# Tuning an antibody Fv against a HicA family toxin

The target is a HicA family toxin from a type II toxin-antitoxin system.

Target sequence: MPYKVKVIEKVLTSLGFEKTKKKCAHARWRHPDGRGTTVPNHGCNEIGTGLFRKILKDIYITEDDFHNLI

Starting Fv: VH: EVQLVQSGAEVKKPGSSVKVSCKASGGTLSRYSVSWVRQAPGQGLEWMGGIIPIRGGTNYAQKFQGRVTITADESTSTAYMELSSLRSEDTAVYYCARLDLYTLLVDIWGQGTLVTVSS VL: NFMLTQPHSVSESPGKTVTISCTRSSGRINPGMLYWYQQRPGSAPTTVIYRGNERPSGVPDRFSGSIDSSSNSASLTISGLKTEDEADYYCQSADFENANHVFGGGTKLTVL

Here is the predicted structure of the unmutated complex.
């Protein structure tokens, strides 16, 4: 199921991640515990399944975990 | 019931090192981070650093950078904290605690390990 | 770098309500990494609030947490005080960019 970038950003914020370095089309999101991931900057765009799964892998949560956070 | 069981109390000389262990008994460190927090006698809590054992990534408080090394062995569900160049002001109870990477709950603290540094 | 400032001590009578403040000196509080811990004498800390206002299983609902963004502070409120609530209370805030993880100085709660 495709998600908009702003939904991803809201979940990352709720998990304690902070948006840090911003480059062109992407921003780095970092957590105080050392986790990090990269998310596109365009909030209305939908994220493809491959990138979505990579983000979940980077932050060590399952897709079901993600659904419970939205 | 899951517990974080720490190694026993130690008495150390200034300039030496101490290595404290923290084992998850009856549970796992998968999908957790482990933090190390110390408390000097009559004082507050002080964060020293942490590790995500499944990935090995560490993060240290600036005050301890260069003196602290935090490691973990995922296969034995054990984390370790080594503090070098000990001084009398390092006398404290050292705690480990685990944080669930999904809920963010710090659910279990170890019992604490007293380290006394005296000449 | 930031500091978390708590009152050194607070006291109140059984059955009443107490609020313990935790003010962050710089940068905004990260609500996802805002904690309150209870520590009784001779014991390890235990978590009473996480994520700013969440209670772990087993913590009574008379414990509540809040964050006031205008004052950049968090509060722990304990209603219906019991003598068993007498303990030290610490807040903790963390973020990536500054000091990572910081504890407040602690507040001794006395139940008179």
């Amino acid at each position: 199921m495709p998600y908009k970038v702003k939904v991803i950003e809201k979940v990352l914020t709720s998990l304690g991640f902070e948006k840090t370095k911003k480059k062109c089309a992407h921003a780095r999101w970092r957590h105080p515990d050392g986790r990090g991931t990269t998310v596109p900057n365009h909030g209305c765009n939908e994220i493809g399944t491959g990138l979505f799964r990579k983000i979940l892998k980077d932050i060590y949560i399952t897709e079901d975990d993600f659904h419970n956070l939205i | 019931e899951v517990q974080l069981v720490q190694s026993g109390a130690e008495v150390k000389k200034p300039g030496s090192s101490v290595k404290v262990s923290c084992k998850a008994s009856g549970g796992t460190l998968s999908r957790y981070s482990v933090s190390w927090v110390r408390q000097a006698p009559g004082q507050g809590l002080e964060w020293m650093g942490g590790i995500i054992p499944i990935r090995g990534g560490t993060n240290y408080a600036q005050k301890f950078q260069g003196r602290v090394t935090i490691t973990a062995d995922e296969s034995t569900s054990t984390a370790y904290m080594e503090l070098s160049s000990l001084r009398s002001e390092d006398t404290a109870v050292y705690y480990c605690a685990r944080l669930d990477l999904y809920t963010l709950l710090v659910d279990i603290w170890g019992q604490g390990t007293l380290v006394t540094v005296s000449s | 770098n930031f500091m978390l400032t708590q009152p050194h001590s607070v006291s109140e009578s059984p059955g009443k309500t107490v609020t313990i403040s935790c003010t962050r000196s710089s940068g905004r509080i990260n609500p996802g990494m805002l904690y309150w811990y209870q520590q009784r004498p001779g014991s390890a800390p235990t978590t009473v609030i996480y994520r700013g206002n969440e209670r772990p299983s087993g913590v009574p609902d008379r414990f509540s947490g809040s964050i006031d963004s205008s004052s950049n502070s968090a509060s722990l409120t304990i209603s219906g005080l019991k003598t068993e609530d007498e303990a030290d209370y610490y807040c903790q805030s963390a973020d990536f960019e500054n000091a990572n993880h910081v504890f407040g100085g602690g507040t001794k709660l006395t139940v008179l």

The site spans helix residues Ser14, Leu15, Asp65 and Leu69, strand residues Phe17, Glu18, Arg30, His31, Gly34 and Arg35, and loop residues Gly16, Pro32, Asp33, Tyr60, Ile61 and Thr62. Target residues have no prefix, while H: and L: mark the binder's heavy and light chains, each numbered sequentially.

Each step makes one or more replacements in the template, the best design so far, and is compared with it. All structures and outcomes here are computed predictions, plausible but untested by experiment.

## Step 1: L:M33G/L:F96Y

As a result of L:M33G/L:F96Y, predicted affinity decreases. In the template, L:Met33 in CDR-L1 rests against His31 and Pro32. L:Phe96 in CDR-L3 touches Thr20, Arg30 and His31, and its backbone hydrogen-bonds to Glu18. The variant cannot be placed reliably on the target. Glycine removes a packing side chain and may loosen the loop, but this step cannot separate the two replacements.

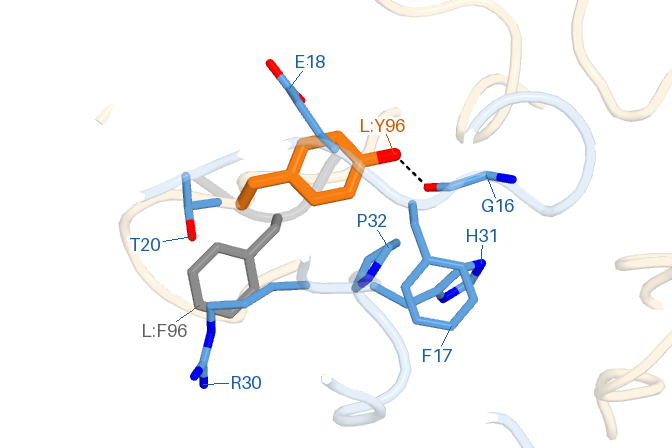
L:F96Y beside target Glu18, Arg30 and His31, with the old side chain gray, the new one orange and target residues blue. Only one of the repeated predictions is pictured each time, with dashes for its possible hydrogen bonds; the text counts only contacts that most of the models share.

## Step 2: L:F96Y/L:N100A

Predicted affinity for the L:F96Y/L:N100A variant goes up sharply. Tyrosine keeps the aromatic ring and adds a hydroxyl. L:Tyr96 hydrogen-bonds to the Gly16 backbone and lies against Phe17, Glu18, Arg30, His31 and Pro32. Also in CDR-L3, L:Asn100 has no lasting target contact, whereas L:Ala100 forms a backbone-to-backbone hydrogen bond with Pro32.

The heavy chain adjusts too, gaining contacts with Gly16, Asp33 and Asp65 while giving up others with Arg35 and Tyr60. Either replacement could contribute, and both enter the template.

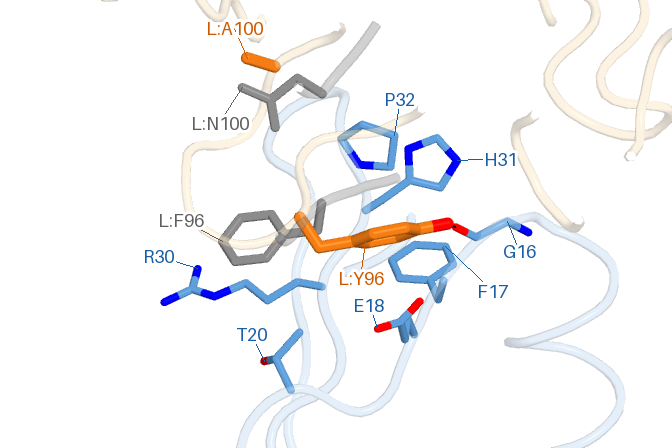
L:F96Y/L:N100A with target Gly16, Phe17, Glu18, Arg30, His31 and Pro32.

## Step 3: H:R55K/L:M33G

One would expect the H:R55K/L:M33G variant to bind much more weakly than the template. H:Arg55 in CDR-H2 normally leans on Tyr60, and L:Met33 covers Gly16, His31 and Pro32. Lysine keeps the charge but lacks arginine's flat guanidinium group. No dependable binding arrangement emerges, as in step 1, which casts suspicion on the shared glycine without isolating it.

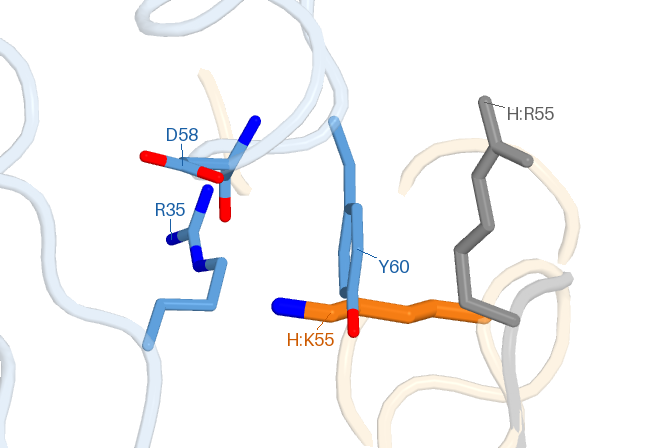
H:R55K, laid onto the template's pose, near target Arg35, Asp58 and Tyr60.

## Step 4: H:I52K/L:H101D

If the binder takes on H:I52K/L:H101D, its engagement with the target will likely be severely impaired. In the template, H:Ile52 in CDR-H2 sits against Asp33 and Arg35, and L:His101 in CDR-L3 against Pro32. Both replacements put charge at packing positions, where shedding water may be costly. The variant's placement is too uncertain to confirm this.

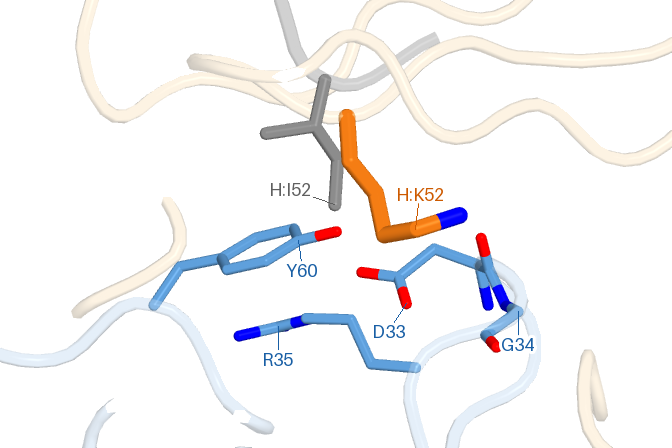
H:I52K, overlaid on the template's pose, near target Asp33, Gly34, Arg35 and Tyr60.

## Step 5: L:Y96P

With L:Y96P, modelled affinity decreases. Proline still touches Glu18, Arg30, His31 and Pro32 and adds Thr20, but loses tyrosine's hydrogen bond to Gly16 and its contact with Phe17. The heavy-chain adjustments of step 2 also reverse, although L:Ala100 remains. This suggests that the long, polar-tipped side chain helps seat the whole Fv.

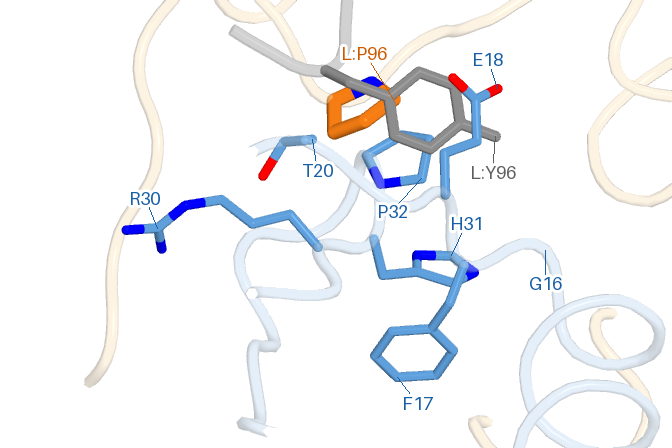
L:Y96P among target Gly16, Phe17, Glu18, Thr20, Arg30, His31 and Pro32.

## Step 6: H:Y102E

Predicted affinity for the H:Y102E variant goes down steeply. H:Tyr102 in CDR-H3 lies across Ile61, Asp65 and Leu69 and hydrogen-bonds to Asp65. Glutamate keeps only the Leu69 contact. Its carboxylate is probably repelled by Asp65 and poorly suited to the hydrophobic surface next to it.

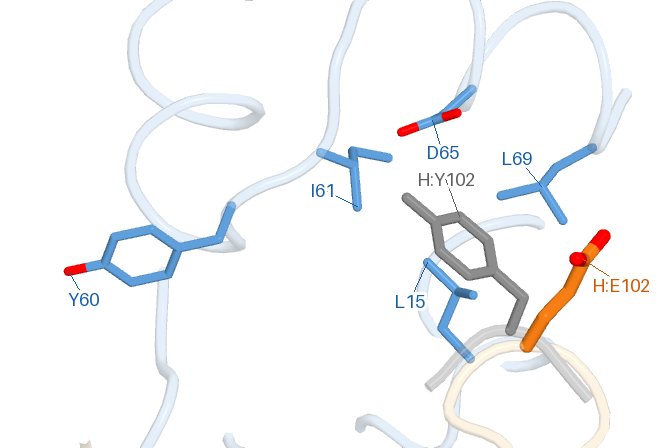
H:Y102E facing target Ile61, Asp65 and Leu69.

## Step 7: H:L104T

The H:L104T variant is expected to bind more weakly than the template. H:Leu104 in CDR-H3 reaches Leu15 and Gly16, while threonine reaches only Leu15. The salt bridge from H:Arg31 to Asp65 also disappears. A shorter, more polar side chain seems to cover this nonpolar patch less well.

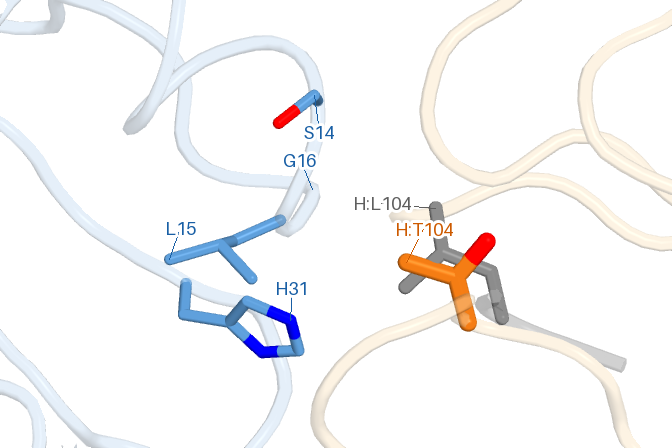
H:L104T next to target Ser14, Leu15, Gly16 and His31.

## Step 8: H:Y102L

If the binder takes on H:Y102L, its engagement is predicted to be enhanced. Leucine stays against Asp65 but gives up tyrosine's hydrogen bond and, in this structure, the Ile61 and Leu69 contacts. Meanwhile H:Arg55 gains a hydrogen bond to the Gly34 backbone and settles against Arg35.

The local contacts alone do not explain the gain. A smaller side chain, free of glutamate's charge, may let CDR-H2 sit better. H:Leu102 joins the template.

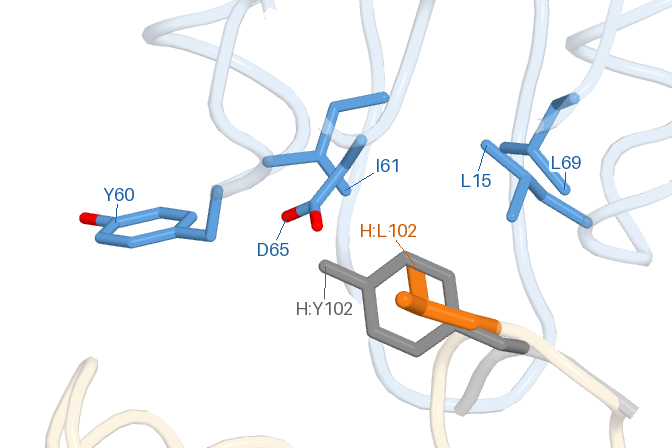
H:Y102L facing target Ile61, Asp65 and Leu69.

## Step 9: H:L101Y

As a result of H:L101Y, computed affinity decreases. H:Leu101 in CDR-H3 only grazes Leu15, Asp33 and Arg35. Tyrosine presses against Arg35 and hydrogen-bonds to the Tyr60 backbone, but H:Arg55 loses its own contact with Arg35. The two binder residues may compete for space, so new contacts need weighing against those they displace.

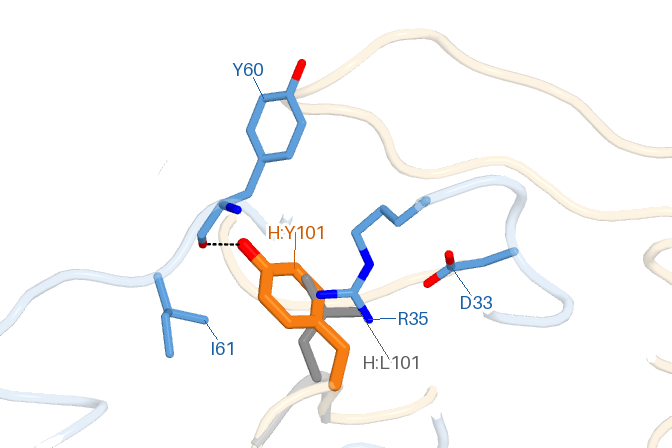
H:L101Y with target Asp33, Arg35, Tyr60 and Ile61.

## Step 10: H:I52W/H:L104F

Predicted affinity for the H:I52W/H:L104F variant drops sharply. Bulky rings replace H:Ile52, which meets Asp33 and Arg35, and H:Leu104, which meets Leu15 and Gly16. Crowding is a reasonable guess, but the variant yields no trustworthy complex, and either replacement could be responsible.

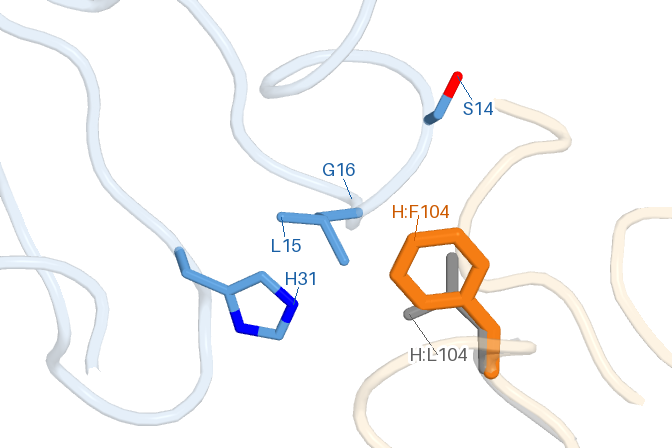
H:L104F next to target Ser14, Leu15, Gly16 and His31.

## Step 11: L:E97D

One would expect the L:E97D variant to bind more tightly than the template. L:Glu97 in CDR-L3 has no stable partner on the target, whereas L:Asp97 forms a salt bridge with Arg30. Aspartate carries the same charge on a side chain one methylene shorter, which plausibly holds the carboxylate in a better position with less flexibility. This replacement is carried forward.

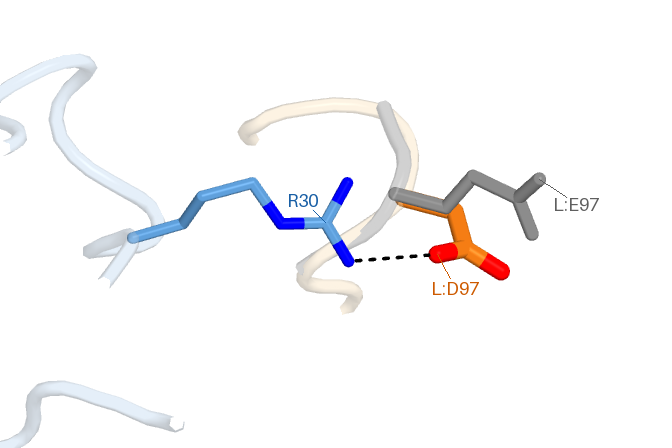
L:E97D beside target Arg30.

## Step 12: H:L102Y/L:M33S

If the binder takes on H:L102Y/L:M33S, its engagement is predicted to be greatly impaired. In the current template H:Leu102 touches Ile61 and Asp65, and tyrosine restores the Leu69 contact and the Asp65 hydrogen bond. L:Ser33, however, keeps none of methionine's contacts with Gly16, His31 and Pro32. H:Arg31 also parts from Asp65, and H:Ile54 from Tyr60. Since step 8 favors leucine over tyrosine, both replacements may add to the loss.

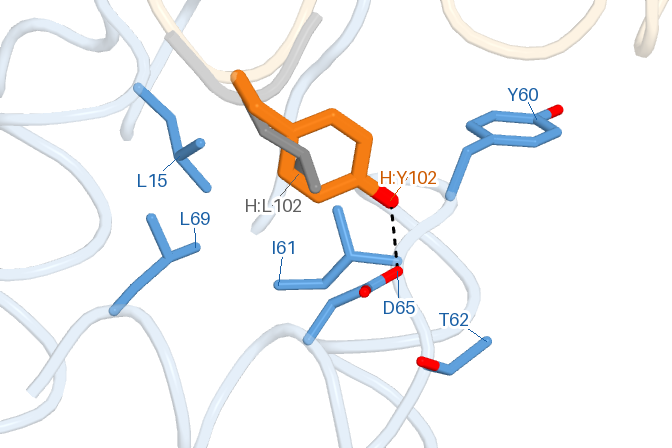
H:L102Y with target Tyr60, Ile61, Asp65 and Leu69.

## Step 13: H:I52Y

With H:I52Y, modelled affinity decreases greatly. Tyrosine retains isoleucine's contacts with Asp33 and Arg35, extends to Gly34 and Tyr60, and hydrogen-bonds to the Asp33 and Gly34 backbones. Yet H:Arg55 loses its hold on Gly34 and Arg35, and H:Asn59 leaves Asp33. The ring appears to displace its CDR-H2 neighbors. A preference for a compact residue here would also fit the lysine and tryptophan variants.

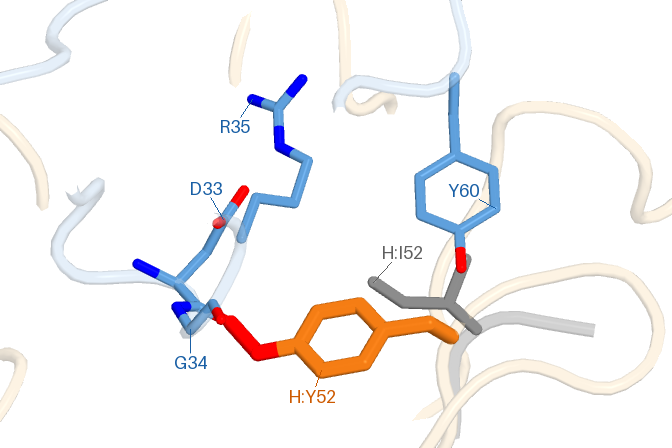
H:I52Y near target Asp33, Gly34, Arg35 and Tyr60, with the template laid onto the variant's pose.

## Step 14: H:V34I/H:L102Y

Predicted affinity for the H:V34I/H:L102Y variant goes down. Neither H:Val34 nor H:Ile34, in CDR-H1, makes lasting contact with the target. H:Tyr102 again adds the Leu69 contact and Asp65 hydrogen bond to leucine's packing. However, the H:Arg31 salt bridge, the H:Ile54 contact with Tyr60 and the H:Arg55 hydrogen bond to Gly34 all disappear. This agrees with step 8, though an indirect effect of H:V34I remains possible.

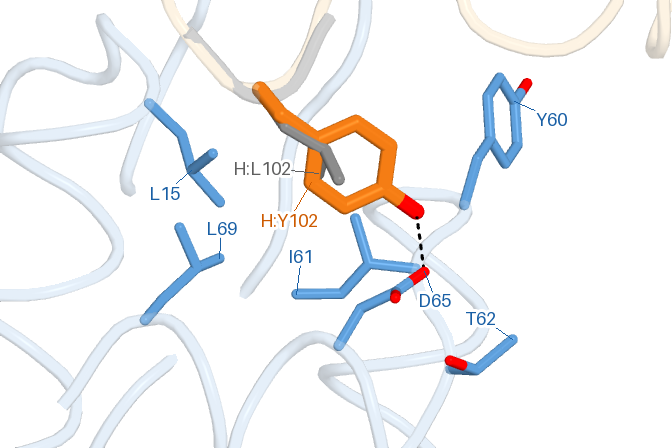
H:L102Y near target Ile61, Thr62, Asp65 and Leu69.

## Step 15: L:M33S

The L:M33S variant is expected to bind far more weakly than the template. Serine loses methionine's contacts with Gly16, His31 and Pro32, and the salt bridge between L:Asp97 and Arg30 breaks as well. Made alone, this replacement suggests that the position needs a long, nonpolar side chain, consistent with the losses in steps 1, 3 and 12.

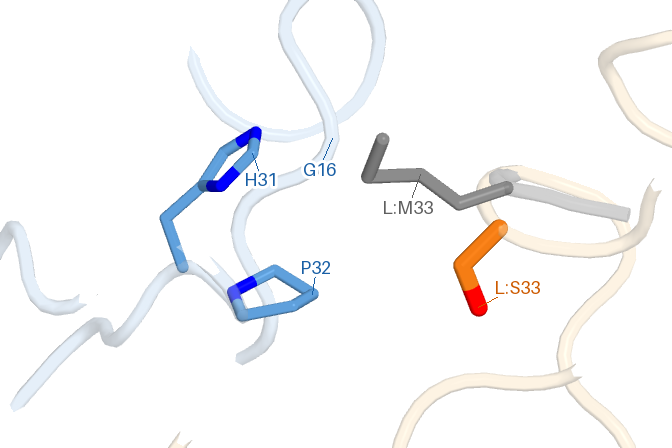
L:M33S beside target Gly16, His31 and Pro32.

## The design with H:Y102L/L:F96Y/L:E97D/L:N100A

The best design overall is the template from step 11, which is predicted to bind far more tightly than the starting Fv. Its interface is modelled with confidence.

Final Fv: VH: EVQLVQSGAEVKKPGSSVKVSCKASGGTLSRYSVSWVRQAPGQGLEWMGGIIPIRGGTNYAQKFQGRVTITADESTSTAYMELSSLRSEDTAVYYCARLDLLTLLVDIWGQGTLVTVSS VL: NFMLTQPHSVSESPGKTVTISCTRSSGRINPGMLYWYQQRPGSAPTTVIYRGNERPSGVPDRFSGSIDSSSNSASLTISGLKTEDEADYYCQSADYDNAAHVFGGGTKLTVL

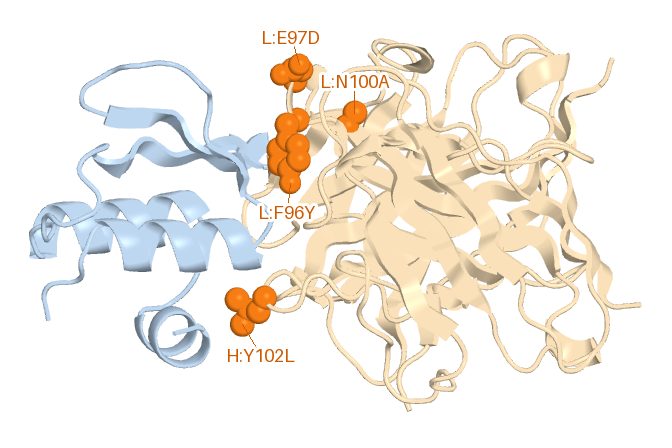
The whole final complex, with the target pale blue, the binder pale orange and side chains that differ from the start as orange spheres.

## What this target wants from a binder

On the light chain, the predictions favor close coverage of Gly16, His31 and Pro32. The long, nonpolar L:Met33 provides it together with L:Tyr96, whose ring packs broadly and whose hydroxyl can reach the target backbone. Beside them, the short acid L:Asp97 suits Arg30. L:Ala100 belongs to the favored combination, though its own share is unknown.

On the heavy chain, they favor medium-sized aliphatic residues: H:Ile52 against Asp33 and Arg35, H:Leu102 against Ile61 and Asp65, H:Leu104 against Leu15, and the lightly engaged H:Leu101. These appear to leave H:Arg55 free to meet Gly34, Arg35 and Tyr60, and H:Arg31 to pair with Asp65.

The predictions argue against shrinking L:Met33, putting proline in place of L:Tyr96 or threonine in place of H:Leu104, and pointing an acid at Asp65. They also disfavor tyrosine in place of H:Ile52, H:Leu101 or H:Leu102, where added hydrogen bonds come with lost contacts elsewhere in the interface.